Designing a minibinder against peptide deformylase

This site poses a problem of mixed chemistry: a binder must fit a pocket with greasy walls and backbone hydrogen-bonding groups while also accommodating the charged surface around it. The target is peptide deformylase from Chloroflexus aurantiacus, an enzyme that removes the formyl group from newly made proteins. All structures here are computer models, and every effect on binding is predicted from them rather than measured.

Target sequence: MAIRRILRIDDAEDRKILKMQCRPVKLPDRNLKQLVADMFETMRAAHGVGLAAPQIGIPIQLCIIEIPAEYEERADGSVVEVAPAEPYVLINPRIVKMSGEEVMRDEGCLSLPGWYGMVPRQTWVTVEFQDLNGKHHRLRRAGDLLGWAIQHEVDHLNGILFTERIRDLSTLRDITKERDAQPVDQAP

Starting binder: MKLSPGNNKRIRELAIMYYLMKGIPKERVLEHVARLDPDLTPEEIEELYERQKRIYRAIYEARRRR

Modelled complex:
Amino acid sequence: MAIRRILRIDDAEDRKILKMQCRPVKLPDRNLKQLVADMFETMRAAHGVGLAAPQIGIPIQLCIIEIPAEYEERADGSVVEVAPAEPYVLINPRIVKMSGEEVMRDEGCLSLPGWYGMVPRQTWVTVEFQDLNGKHHRLRRAGDLLGWAIQHEVDHLNGILFTERIRDLSTLRDITKERDAQPVDQAP
Amino acid sequence: MKLSPGNNKRIRELAIMYYLMKGIPKERVLEHVARLDPDLTPEEIEELYERQKRIYRAIYEARRRR
């Protein structure tokens, strides 16, 4: 597995690729399993919950999402995992139904590190897609983080950047200007 | 996609954990959460931050021991 470079919205050459209408994936594809593995490694290293193939320079209809594991702190101070991480691989995804109701999401993108802005998103979506084996799936009324991530990642596959959906540009802020990261071990 | 606080409880908790991973200073995290969740008191925000910090440290130490 390998870490891939994440393309930047504020770089002129990277933006050309990020703005492309991605082409469909033809299945089966013997190289796709390794690409997906690289995408998960890349996304996890960047502390994201979703990544689209154009963000690593490959303008195809492929994105991944990982809903993080859930943890609880017990009364004795111990921490336990109460729900596992849920990875998703969406190939040739198509949103086929939407709630029609919007919620404002404070959204960030791995291609614009440190910046967040308020984006209107549907409260749920229904998406059809294929898995790595070419099998067809339908996620009905995906809401919350999953539905939010699906809308963000599918936009990437259509060359739509989250900054283009911001209604009030004054909400676009860099909250991580001191983001020369300090290792977690430096925190008390 | 990256997480941000101010959506629901689960997303807020995860976003704070990711800010901790990136080494963002505590005061910047508290300010951002306060902006997005104006109904939370400063005391509630600090309690949430410290809880997520304890959870993150526990997970990190467990992974180091593998």

The 66-residue binder has an N-terminal loop that reaches into the pocket, followed by three helices. Every change is to the binder, and each variant is built from and compared with the current lead, initially the starting design.

1. What does Y18→L do in helix 1? Prediction: the change strengthens binding. Both side chains rest against target H47, so the contacts alone do not explain the gain. A compact aliphatic group may fit this spot more comfortably than an aromatic ring. This variant becomes the current lead.

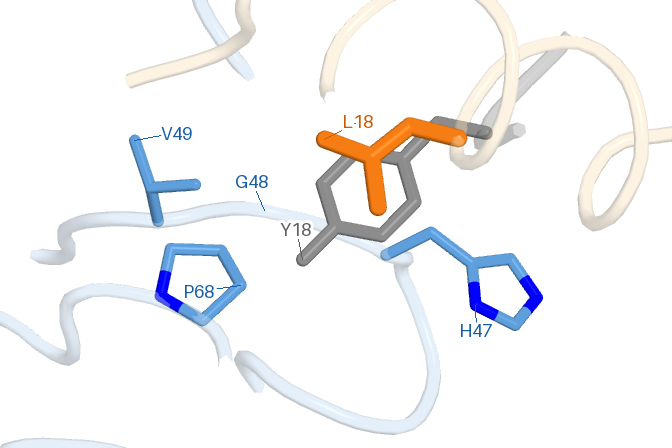
Y18→L near target H47, V49 and P68, with the old side chain gray, the new one orange and target residues blue. Here and below, any dashes link polar atoms that lie close in one sampled model; some don't hold up in repeat predictions, and the text doesn't count them.

2. How do L3→I in the N-terminal loop, L14→W in helix 1 and L36→H in helix 2 fare together? Prediction: binding weakens, and the current lead stays. I3 keeps target V49 and W148 but loses L145 and a backbone hydrogen bond to Y116. W14 extends beyond target P68 to I67, A69, E70 and L145, while H36 adds a hydrogen bond to target D106. The loop's losses may outweigh these additions, though no single change can be blamed.

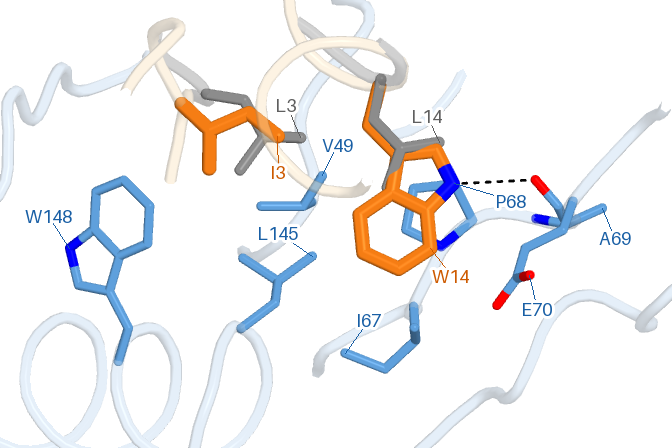
L3→I and L14→W near target V49, P68, L145 and W148.

3. What follows from M1→E at the N-terminus and M21→N in helix 1? Prediction: binding is far weaker, so neither is kept. M1 lies among target V49, W148, A149 and H152, with its backbone hydrogen-bonded to V49, G50 and E153. E1 touches only target M104, the binder shifts, and binder K2 loses its hold on target G108 and C109. N21 still meets target H47. A charged carboxylate probably suits the greasy pocket poorly.

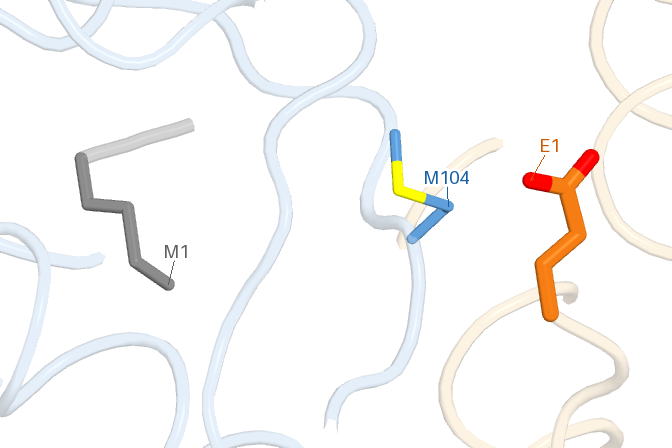
M1→E near target M104, with the old binder laid onto the new pose.

4. What about K2→R in the N-terminal loop, with R35→Y and L36→N in helix 2? Prediction: the combination strengthens binding. R2 retains lysine's contacts with target G108, C109, L110 and Y116 and adds a salt bridge to E178. Y35 lies against target R173 without placing a positive charge beside it, and N36 offers target D106 a hydrogen bond that leucine cannot. Each could help, and all three pass into the current lead.

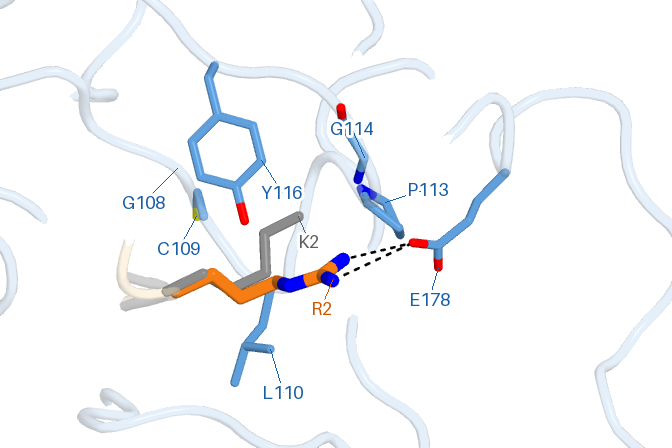
K2→R near target G108, L110, Y116 and E178.

5. Does E31→R in helix 2 matter? Prediction: it weakens binding and is dropped. Neither side chain touches the target consistently, so direct contacts give no explanation. Elsewhere, binder K22 loses a salt bridge to target E178, while binder R2 gains a hydrogen bond to the backbone of target A46. The charge reversal may act indirectly.

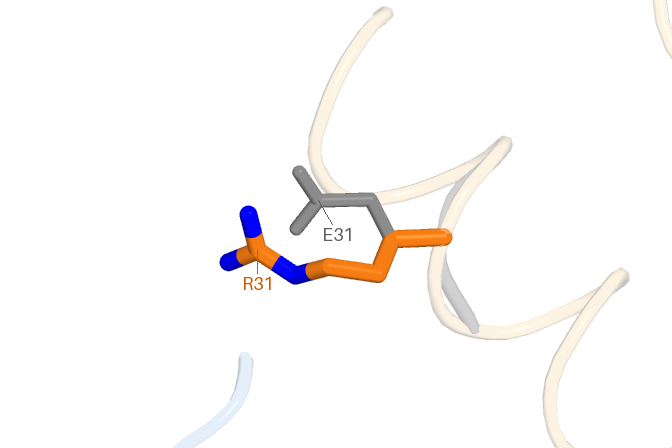
E31→R, with no target residue close enough to be drawn.

6. What happens with R10→L in helix 1 and R54→E in helix 3? Prediction: binding weakens sharply, and the current lead stands. R10 forms salt bridges with target E70 and D144, and R54 with target E73. The variant cannot be placed reliably on the target, so its contacts are unknown. Removing one positive charge and reversing another plausibly spoils the match to this acidic surface.

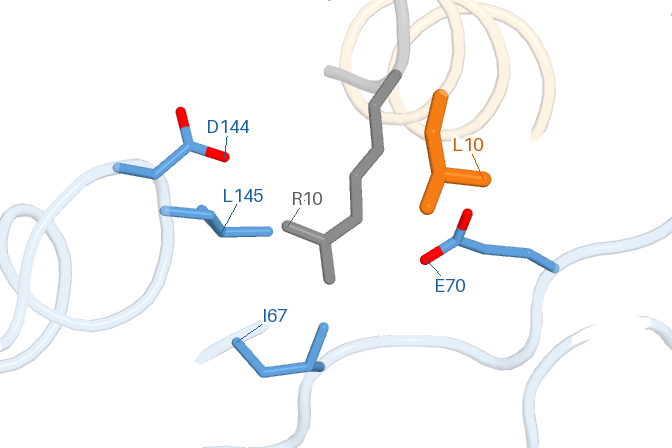
R10→L near target E70 and D144, with the variant laid onto the earlier design's pose.

7. How does the binder respond to M1→H, Y19→T in helix 1 and N36→A? Prediction: much weaker binding results, and the variant is discarded. H1 preserves the backbone hydrogen bonds in the pocket but loses target A149. T19 only grazes target Y116, to which tyrosine hydrogen-bonds, and A36 cannot hydrogen-bond to target D106. Salt bridges from binder R2, R10 and K22 also disappear. The damage may be spread over several sites.

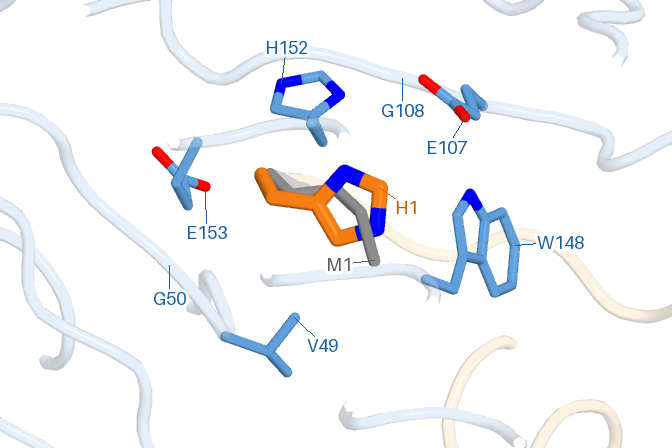
M1→H near target V49, G50, W148, H152 and E153.

8. What comes of S4→P in the N-terminal loop, N36→F and R54→I? Prediction: binding is greatly weakened, so the current lead holds. No dependable bound arrangement emerges. In the lead, S4 and N36 hydrogen-bond to target D106, and R54 pairs with target E73. The new side chains can do none of this, and proline may also constrain the loop, but these effects cannot be separated.

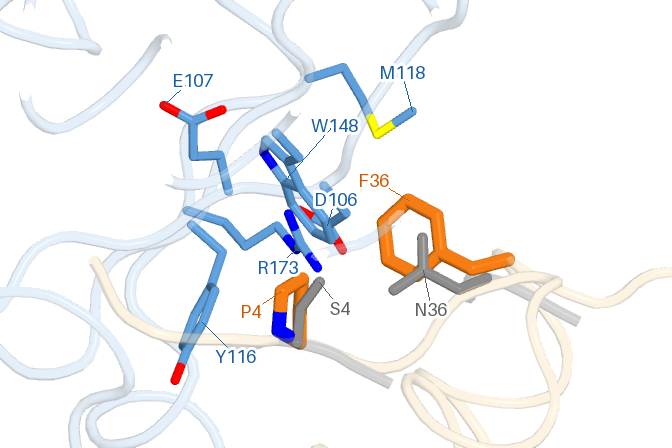
N36→F and S4→P near target D106, Y116 and M118.

9. What is the effect of R2→K, M21→T and N36→Y? Prediction: together they weaken binding substantially, and none is retained. K2 gives up the salt bridge to target E178, while T21 stays against target H47. Y36 hydrogen-bonds to target D106 and R173 and reaches M118, yet binder Y19 loses its hydrogen bond to target Y116. A hydrogen bond from position 36 is apparently no guarantee of a good overall fit.

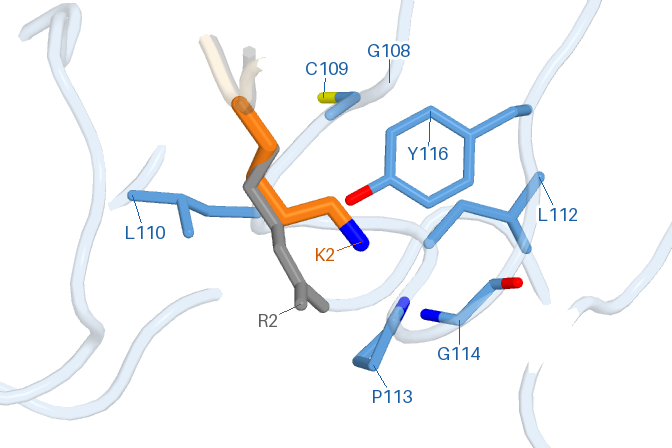
R2→K near target G108, C109, L110 and Y116.

10. How do S4→A and K22→Q, the latter in helix 1, compare? Prediction: this pair strengthens binding. A4 still nestles against target D106 and Y116, without serine's hydrogen bond to the D106 backbone. Q22 stays on target H47 but lacks lysine's salt bridge to E178. Binder R2 gains a hydrogen bond to the backbone of target A46, although that also appears in variant 5, so the contacts leave the gain unclear. Both changes join the current lead.

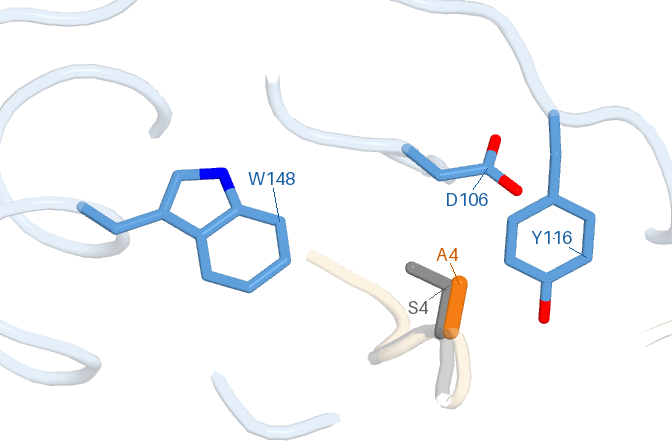
S4→A near target D106, Y116 and W148.

11. What do L18→F and N36→L produce? Prediction: binding weakens by a wide margin, and both are set aside. F18 reaches beyond target H47 to V49 and P68, while L36 loses the hydrogen bond to target D106. Binder R2, L3 and N8 lose contacts with target E178, W148 and D144, respectively. As variant 1 suggests, a ring at position 18 may fit less well, though the change at 36 could also be responsible.

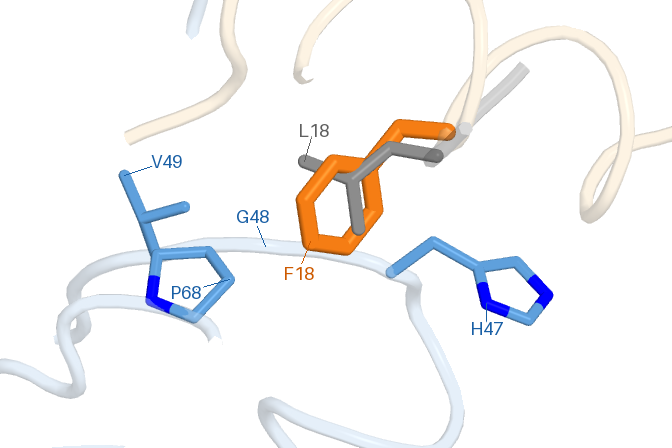
L18→F near target H47, V49 and P68.

12. Where do Y19→W and H32→E, the latter in helix 2, take the design? Prediction: binding is about the same, and the current lead remains. W19 preserves tyrosine's hydrogen bond and packing with target Y116. E32 forms salt bridges with target R173 and R179, but replaces histidine's hydrogen bond to target D106 with a close approach of negative charges. Gains and losses may cancel.

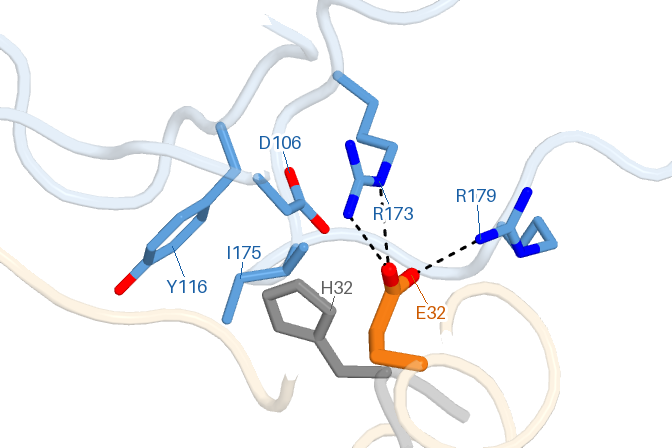
H32→E near target D106, R173 and R179.

13. What results from L14→F and R28→Q, the latter in helix 2? Prediction: there is no clear difference in binding, so neither is adopted. F14 keeps target P68 and adds I67, E70 and L145. R28 lies along target T176 and K177, whereas Q28 merely brushes I175 and T176. Either the changes offset each other or neither matters much.

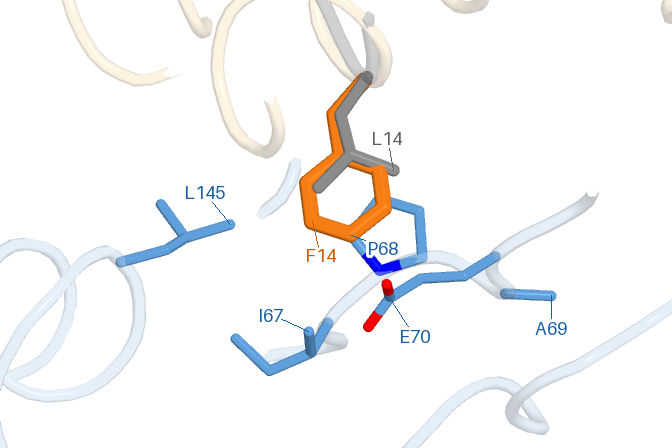
L14→F near target I67, P68, E70 and L145.

14. What does A4→V do on its own? Prediction: the change weakens binding, and alanine stays. Valine touches the same target residues, D106 and Y116, but binder R2 loses contact with target Y116, and binder R28 with target T176 and K177. The branched side chain may be too bulky here, nudging the loop out of its preferred position.

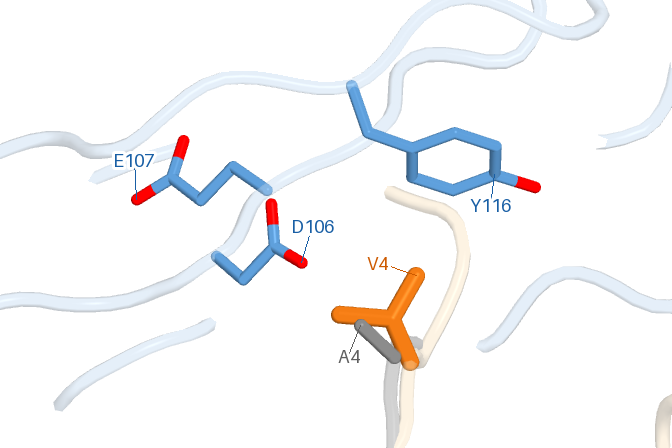
A4→V near target D106, E107 and Y116.

15. How does L14→F behave alongside H32→E? Prediction: weaker binding leaves the current lead in place. F14 again spreads across target I67, P68, E70 and L145. E32 pairs with target R173 but sits close to the like charge of D106, and binder Y19 loses its hydrogen bond to target Y116. Since E32 carries no net cost in variant 12, its effect may depend on the accompanying changes.

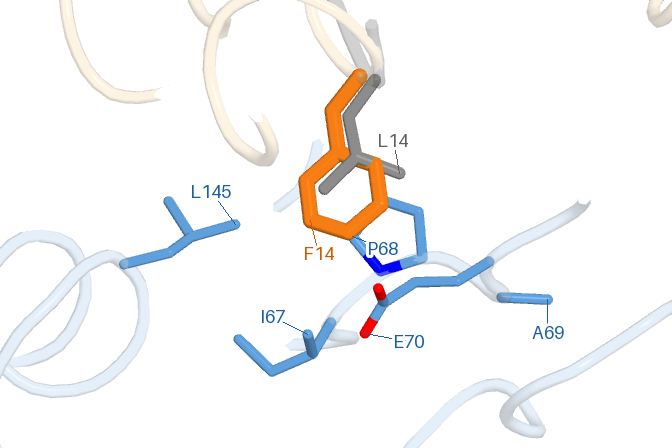
L14→F, from the variant that also carries H32→E, near target I67, P68 and L145.

16. What does L14→F do alone? Prediction: binding is essentially unchanged, and leucine is kept. The ring adds target I67, E70 and L145 to leucine's contact with P68, so a wider contact area need not bring a benefit. This points to H32→E, alone or through its pairing with F14, as the likely problem in variant 15.

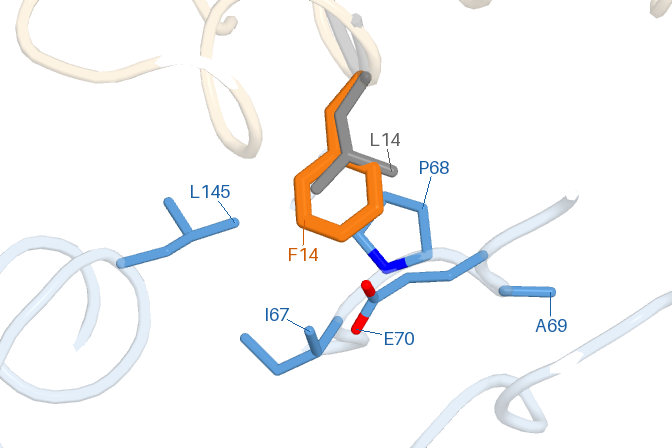
L14→F alone, near target I67, P68, E70 and L145.

The best design overall is variant 10, carrying K2→R, S4→A, Y18→L, K22→Q, R35→Y and L36→N. It is predicted to bind far more strongly than the starting design, and its interface is modelled with confidence.

Final binder: MRLAPGNNKRIRELAIMLYLMQGIPKERVLEHVAYNDPDLTPEEIEELYERQKRIYRAIYEARRRR

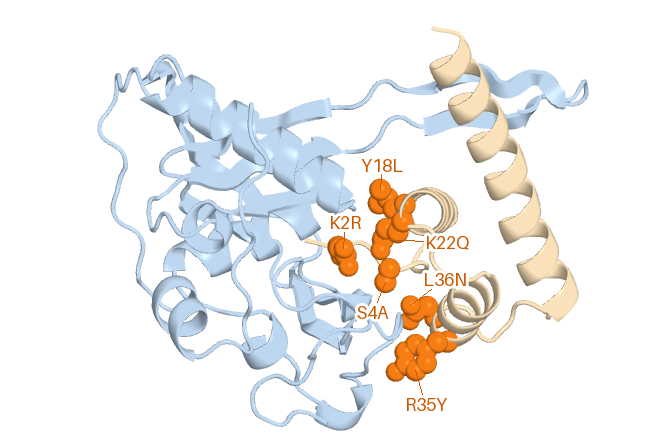
The final complex, with the target pale blue, the binder pale orange and side chains that differ from the start shown as orange spheres.

What does this target want from a binder? In the N-terminal loop, the predictions favor methionine at position 1, filling the pocket at target V49, W148 and H152, then arginine to reach target E178, leucine against target W148, and a small residue at position 4. Along helix 1, they favor compact leucine at 18 beside target H47 and a hydrogen-bonding aromatic at 19 against target Y116. Binder H32 and N36 supply polar partners for target D106, neutral Y35 faces target R173, and binder R10 and R54 meet the acidic target residues E70, D144 and E73.

The predictions argue against an acid at position 1, valine at 4, arginine at 31 and removing the positive charges at 10 and 54 together, and they suggest caution with an acid at 32. Extra bulk at 14 brings no predicted gain. Only the changes at 4, 14, 18 and 31 are tested singly, so the other preferences are inferences from combined changes and modelled contacts.